The target is Immunity protein 10 of a polymorphic toxin system, from Chitinophagaceae.

Target sequence: MAYEYYLQAYLNQEPQEIQVDFIIALLTKYISSAGENFVDICFDHENGCTIFMDRNSKFIGNLTISRPCSGPDFSELIYQLMQTGNFIFFEPDGKYPIILSANIEAHLPPEMIETLGKPKTAVSKEHFFELLANAR

Starting minibinder: DLLEEIAEIFPKLDAKERKPFIIYLFRYFQEVFDELYELIKSSDGGDSSELFREIEEIQPRFFNFLFQIFFRNPRRKKRQ

Structure prediction before any mutation:
């Protein structure tokens, strides 16, 4: 079934510019294949996904994770990606978005909060995993 | 063009109607793309991996672009 996780980063209500090399460095050990606008991620025989991102840009501010899998390596990768900037995590039909620090909320477009709801702030990696498991 | 029609409708919705509208669109296109993906997969002996990639990326790219429009805000400037 087609489904996505969305990671979007904002600074002062505008898309944040994060060096793509920071993102690629986190993905490198899991990349099984790649194209101009995507990387395929493999954690094991049963767990993988595709991340759509502009690999040719010097800076990016969003990632789309297609057909998200499960497992602790995947959840930890999402947490690490979110640490590279002021990311908000959301699902199209999620109960709440997730952010990693309370100060990120002020950087989000007001329409995003009005549309997606007030984000929950993860206070630790373990809390992030709990919020991720219950967001749908 | 479908993107232009959606971009005209979304700002006219009340704030409380926007998330249900997104969910409706997502589930509609999810069903369409799942059916298309299965049709191509069932009619192909597995050698069309580039075609499957092109089909597989349509929904994520479409919604990523919609969210960029929805949350990048020419209309928000009018609220102030």

Every structure here is predicted, and every binding outcome is inferred from those models rather than measured.

## Variant 1: F26H

What happens when binder Phe26, in helix 2, becomes histidine?

Prediction: Computed binding goes down. Phe26 rests against target Tyr3, Glu4 and Pro92. Histidine keeps the Tyr3 and Pro92 contacts and hydrogen-bonds to Glu4, but binder Arg27 loses its salt bridge to target Asp93, and binder Pro60 leaves Glu4. The new bond apparently cannot repay these losses.

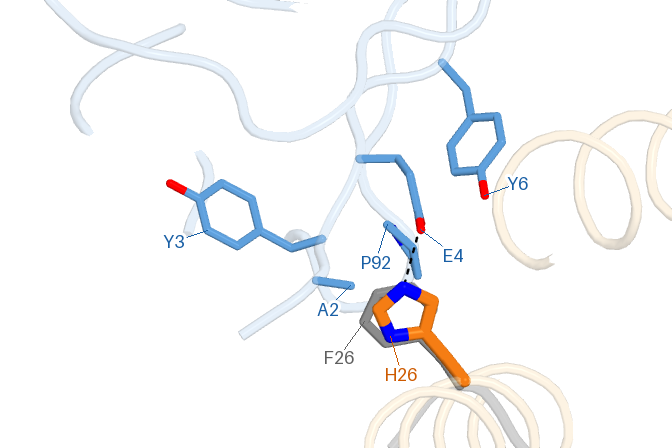
F26H near target Tyr3, Glu4 and Pro92, with the old side chain gray, the new one orange and target residues blue. Only one of the repeated predictions is pictured each time, with dashes for its possible hydrogen bonds; some don't hold up in repeat predictions, and the text doesn't count them.

## Variant 2: Q30K

How does lysine fare in place of binder Gln30, in helix 2?

Prediction: The variant is expected to be a far weaker binder. Gln30 touches target Met1 and Ala2 and hydrogen-bonds to the Ala2 backbone. With lysine, the binder cannot be placed reliably. A positive charge may be unwelcome so near the target's amino terminus.

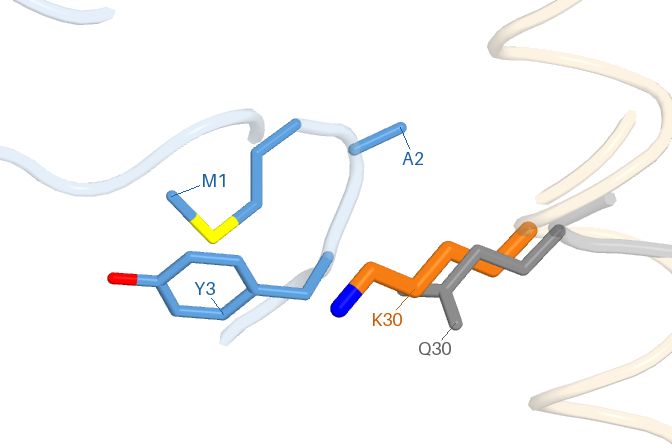
Q30K beside target Met1, Ala2 and Tyr3.

## Variant 3: F71Q

What does glutamine do in place of binder Phe71, in helix 3?

Prediction: The modelled interaction gets much weaker. Phe71 lies against target Pro109, Glu111, Met112, Thr115 and Leu116. The variant has no dependable pose, probably because a polar amide covers this largely nonpolar patch poorly.

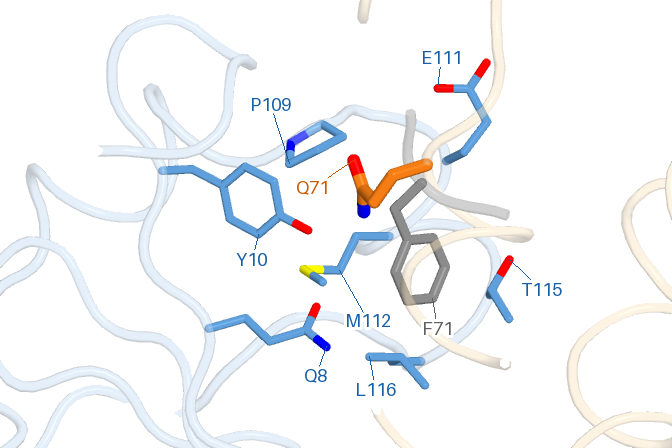
F71Q laid onto the earlier pose, near target Pro109, Met112 and Leu116.

## Variant 4: E57V/R76K

What if binder Glu57 in helix 3 becomes valine and loop residue Arg76 becomes lysine?

Prediction: The pair is predicted to be neutral and is not kept. Valine, like glutamate, contacts target Phe52. Lys76 forms a salt bridge with target Glu14, where arginine had no steady partner. Binder Glu56 gains a hydrogen bond to target Ser66, while binder Asn64 loses one to target Asn62, so gains and losses may cancel.

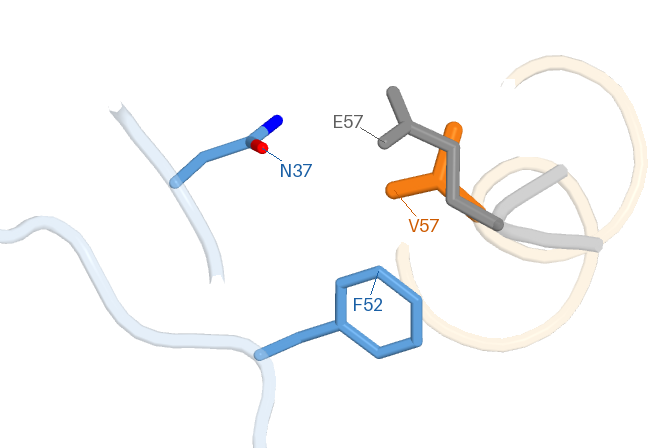
E57V beside target Asn37 and Phe52.

## Variant 5: F26L/F71E

How does the binder respond to leucine at 26 and glutamate at 71?

Prediction: Computed binding drops sharply. The swaps remove the rings facing target Tyr3 and Pro92 at one site and Met112 and Leu116 at the other, and no trustworthy complex emerges. A charge on the latter patch is plausibly costly, though the two effects cannot be separated.

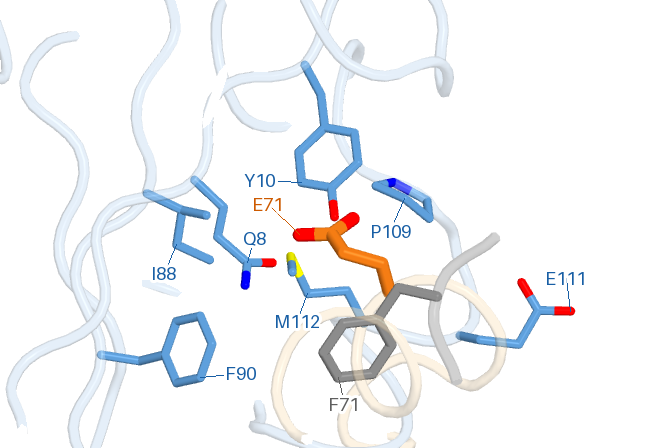
F71E laid onto the earlier pose, near target Phe90, Glu111 and Met112.

## Variant 6: R61N/F63I

What follows from changing binder Arg61 to asparagine and Phe63 to isoleucine, both in helix 3?

Prediction: This variant is predicted to bind far worse. Arg61 only grazes target Asn37, whereas Phe63 leans on target Tyr6. Losing that aromatic pairing may matter, but the new pose is uncertain and neither swap is tested alone.

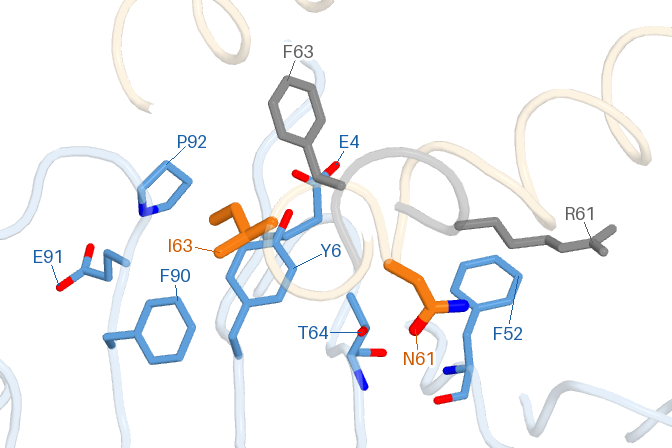
R61N/F63I laid onto the earlier pose, with target Tyr6, Phe52 and Phe90.

## Variant 7: K19R/F71S

What is the effect of arginine for binder Lys19, in helix 2, together with serine for Phe71?

Prediction: The combination is predicted to be strongly deleterious. Lys19 hydrogen-bonds to the backbone of target Gly94, but the variant's contacts cannot be read with confidence. Arginine preserves the charge, so suspicion falls on serine, which is small and polar for the patch around target Met112.

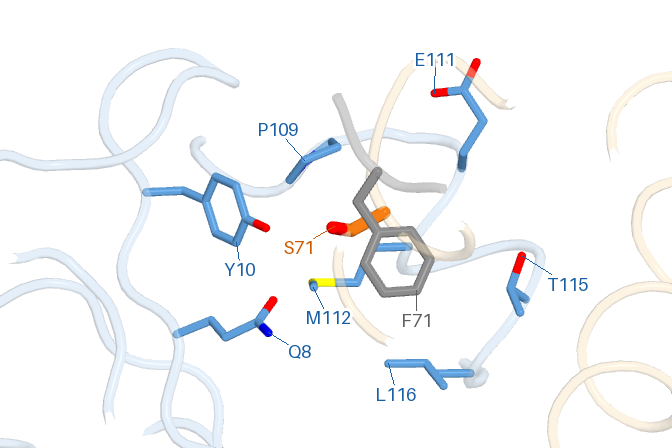
F71S laid onto the earlier pose, near target Met112, Thr115 and Leu116.

## Variant 8: Y37K

What happens if binder Tyr37, in helix 2, becomes lysine?

Prediction: Computed binding falls steeply. Tyr37 only brushes target Arg67, yet the variant has no reliable placement. So light a contact does not explain the result, although repulsion between lysine and Arg67 is possible.

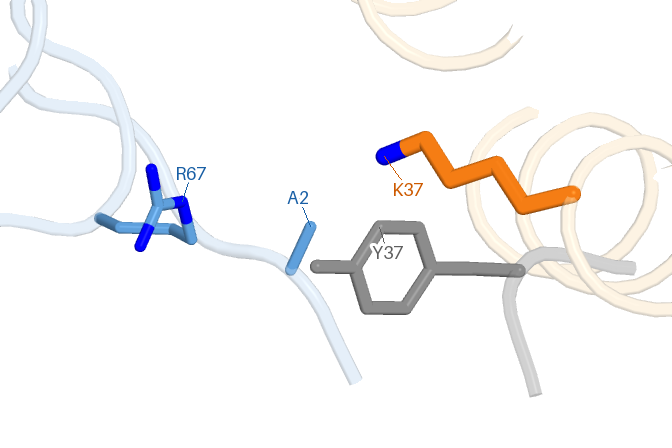
Y37K with target Ala2 and Arg67.

## Variant 9: R61H/F67Y

How do histidine for Arg61 and tyrosine for Phe67 fare in the binder's third helix?

Prediction: A much weaker binder is expected. Arg61 is peripheral, near target Asn37, while Phe67 nestles against target Tyr6 and Phe90. An added hydroxyl may fit badly among those rings, but the pose is unresolved and histidine could contribute.

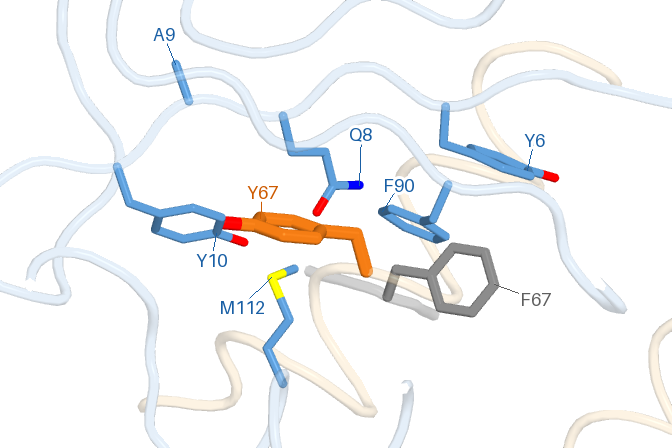
F67Y laid onto the earlier pose, near target Tyr6, Gln8 and Phe90.

## Variant 10: Q59N/N64S

What comes of shortening binder Gln59 to asparagine and Asn64 to serine, both in helix 3?

Prediction: The modelled interaction weakens greatly. Gln59 lies against target Glu4, and Asn64 hydrogen-bonds to target Asn62. The variant yields no convincing complex, perhaps because one or both shorter side chains cannot reach their partners.

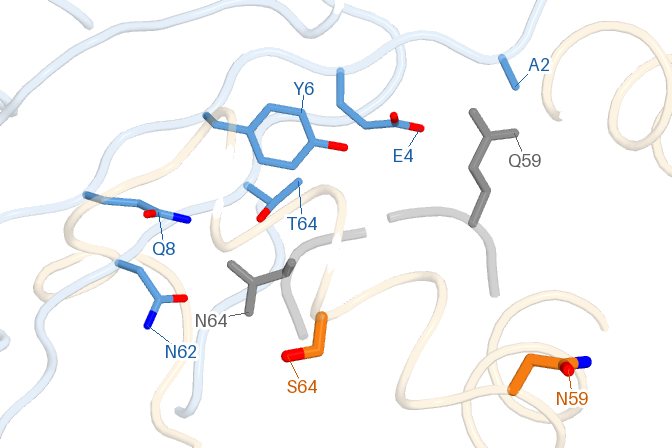
Q59N/N64S laid onto the earlier pose, near target Glu4, Asn62 and Thr64.

## Variant 11: R53K/Q68T

What if binder Arg53 becomes lysine and Gln68 becomes threonine, again in helix 3?

Prediction: The design is predicted to bind much worse. Arg53 touches target Phe38, forms a salt bridge with Asp40 and hydrogen-bonds to Thr50, while binder Gln68 hardly meets target Asn62. Lysine may be unable to mimic arginine's flat, branched tip, though an uncertain pose and a second swap leave this open.

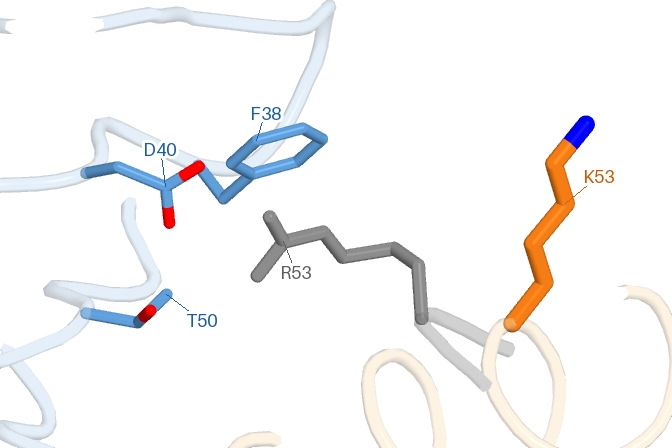
R53K laid onto the earlier pose, with target Phe38, Asp40 and Thr50.

## Variant 12: R53G/R76V

How does the binder fare with glycine at 53 and valine at loop position 76?

Prediction: Computed binding goes far down, and no clear pose remains. Glycine removes the side chain that meets target Phe38, Asp40 and Thr50, and it tends to loosen helices. Binder Arg76 has no steady contact to lose, making R53G the likelier cause.

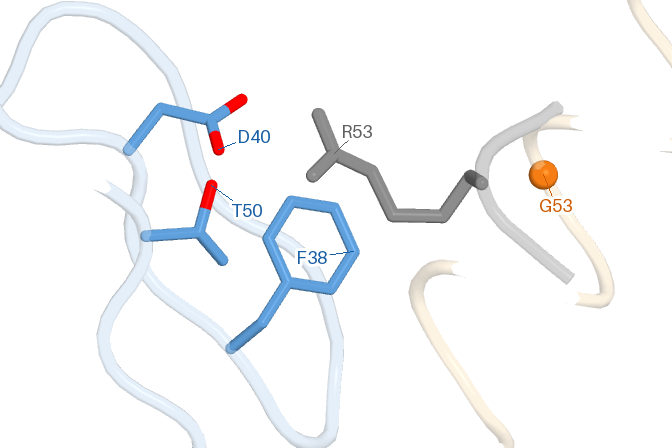
R53G laid onto the earlier pose, with target Phe38, Asp40 and Thr50.

## Variant 13: A15K

What does lysine do in place of binder Ala15, in helix 2?

Prediction: The swap is predicted to be beneficial, and this variant replaces the start as the best design so far. Alanine scarcely reaches target Glu114, whereas lysine lies along it and forms a salt bridge, so length and charge both seem useful. Elsewhere, binder Phe52 meets target Arg67, binder Glu56 hydrogen-bonds to target Ser66, and binder Asn64 touches target Tyr6. Binder Phe71 loses contact with target Glu111.

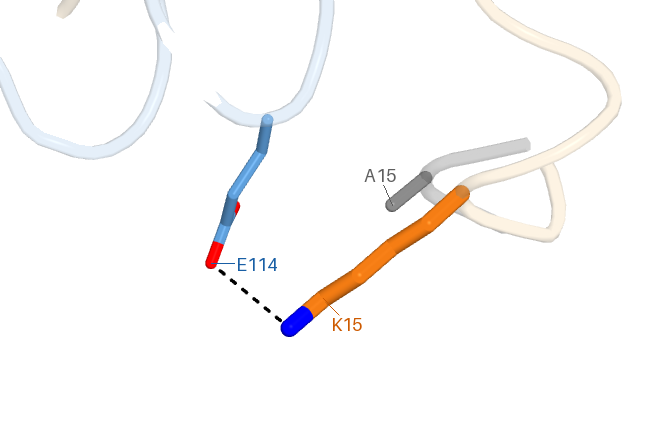
A15K beside target Glu114.

## Variant 14: Q30K/E57I

With Lys15 in place, what if binder Gln30 becomes lysine and Glu57 becomes isoleucine?

Prediction: The modelled interaction is far weaker than in the best design so far. There, Gln30 contacts target Met1 and Ala2, and Glu57 hydrogen-bonds to target Asn37 and touches target Phe52. The variant cannot be positioned with confidence. Q30K alone has a similar effect in variant 2, so isoleucine need not be responsible.

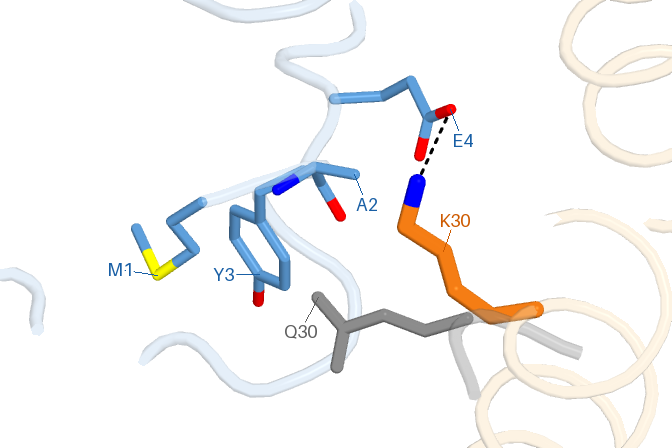
Q30K near target Met1, Ala2, Tyr3 and Glu4.

## Variant 15: K19R/I22L

What results from arginine for Lys19 and leucine for Ile22 in the binder's second helix?

Prediction: Computed binding goes up, and both swaps are carried forward. Arg19 keeps the hydrogen bond to the target's Gly94 backbone, adds one to the Leu116 backbone and rests on Thr115. Leu22, like isoleucine, only skims the target. Binder Phe26 and Arg27 gain packing against target Asp93, and binder Tyr37 against target Ala2, while Phe26 leaves target Glu4. Arginine's ability to bridge backbone carbonyls may explain the gain, though it is not isolated.

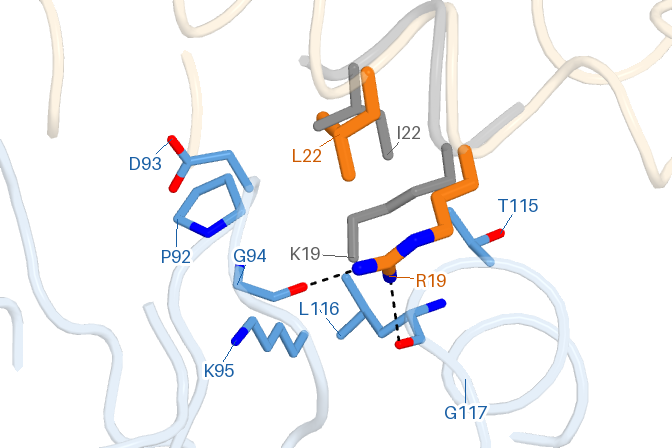
K19R/I22L near target Pro92, Gly94, Thr115 and Leu116.

## Variant 16: L39E/P60S

What if binder Leu39 in helix 2 becomes glutamate and Pro60 in helix 3 becomes serine?

Prediction: The variant is expected to be a stronger binder and becomes the best design so far. Position 39 has no steady target contact either way. Pro60 touches target Glu4, Phe52 and Thr64, and serine retains only Phe52. Binder Leu22 and Phe70 now meet target Thr115, and binder Gln59 hydrogen-bonds to the target's Ala2 backbone as binder Gln30 lets go of Met1 and Ala2. Removing a mid-helix proline may let the binder settle differently, but neither swap can be credited alone.

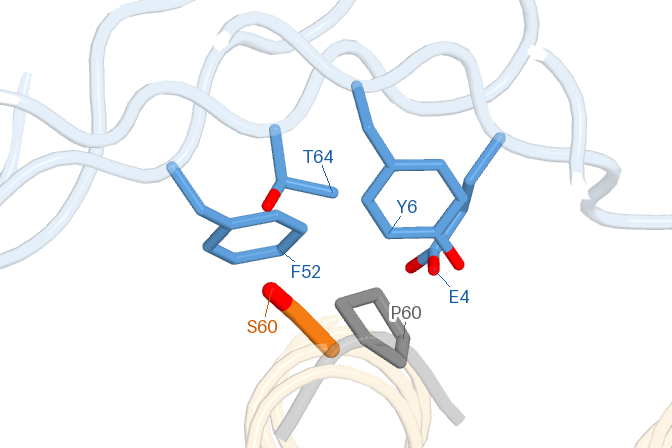
P60S with target Glu4, Tyr6, Phe52 and Thr64.

## Variant 17: R19Y

How does tyrosine fare in place of binder Arg19?

Prediction: It is predicted to be highly deleterious. Tyrosine still touches target Thr115 but loses arginine's hydrogen bonds to the backbones of Gly94, Thr115 and Leu116. Binder Lys15 loses its packing with target Glu114, binder Arg18 its salt bridge there, and binder Leu22 its Thr115 contact. New contacts between binder Ser60 and target Thr64 apparently fall short, suggesting that Arg19 anchors this end of helix 2.

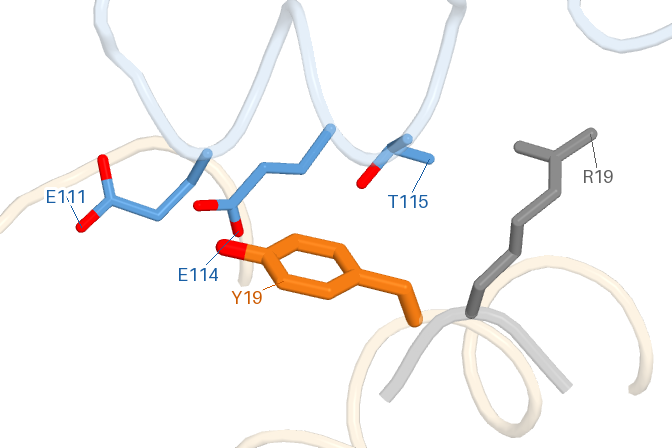
R19Y with the old binder laid onto the new pose, near target Glu111, Glu114 and Thr115.

## Variant 18: E57D

What happens when binder Glu57 is shortened to aspartate?

Prediction: Computed binding is about unchanged, and the swap is not kept. Both acids hydrogen-bond to target Asn37 and touch target Phe52, so the extra length seems unnecessary.

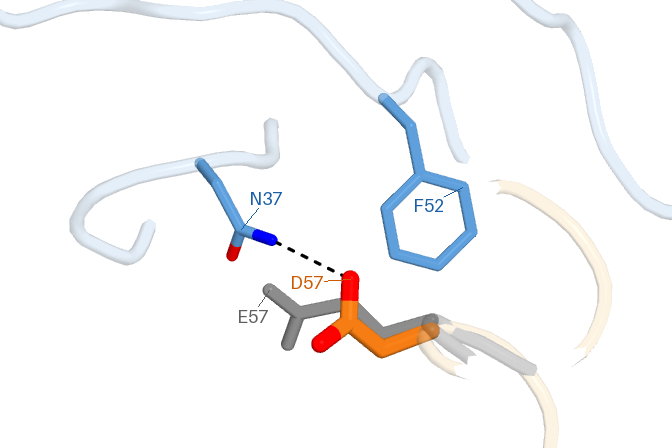
E57D beside target Asn37 and Phe52.

## What the predictions favor

The best design overall is variant 16, which carries A15K/K19R/I22L/L39E/P60S. It is predicted to bind far better than the start, with a confidently modelled interface.

Final sequence: DLLEEIAEIFPKLDKKERRPFLIYLFRYFQEVFDELYEEIKSSDGGDSSELFREIEEIQSRFFNFLFQIFFRNPRRKKRQ

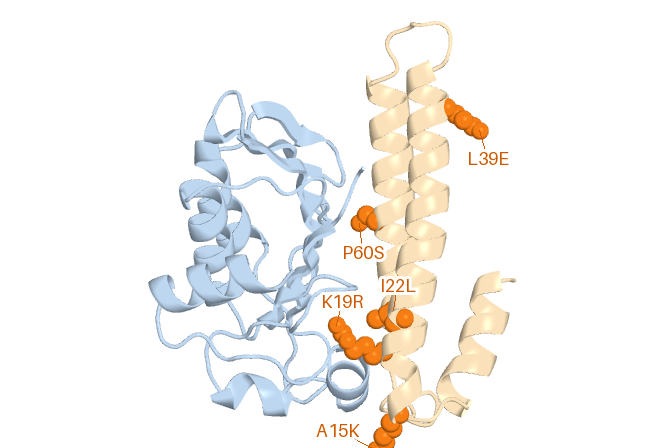
The final complex, with the target pale blue, the binder pale orange and side chains that differ from the start as orange spheres.

On binder helix 2, the predictions favor long, positive side chains: lysine at 15 for target Glu114, and arginine at 19 for the target backbone at Gly94, Thr115 and Leu116. Binder Arg18 and Arg27 add salt bridges to target Glu114 and Asp93. Phenylalanine is favored at 26, against target Tyr3 and Pro92, and tyrosine over lysine at 37.

On helix 3, they favor phenylalanine at 71 for the nonpolar surface around target Met112 and Leu116. Paired swaps give less direct support for keeping binder Phe63 and Phe67, Arg53 opposite target Asp40, and the hydrogen-bonding amides Gln59 and Asn64, and for choosing serine over proline at 60. Position 57 appears more tolerant, accepting aspartate or, alongside R76K, valine.

The predictions argue against polar or charged replacements for binder Phe71, lysine at 30 or 37, histidine at 26 and tyrosine at 19. Added positive charge is favored where it has a partner on the target, as at Glu114.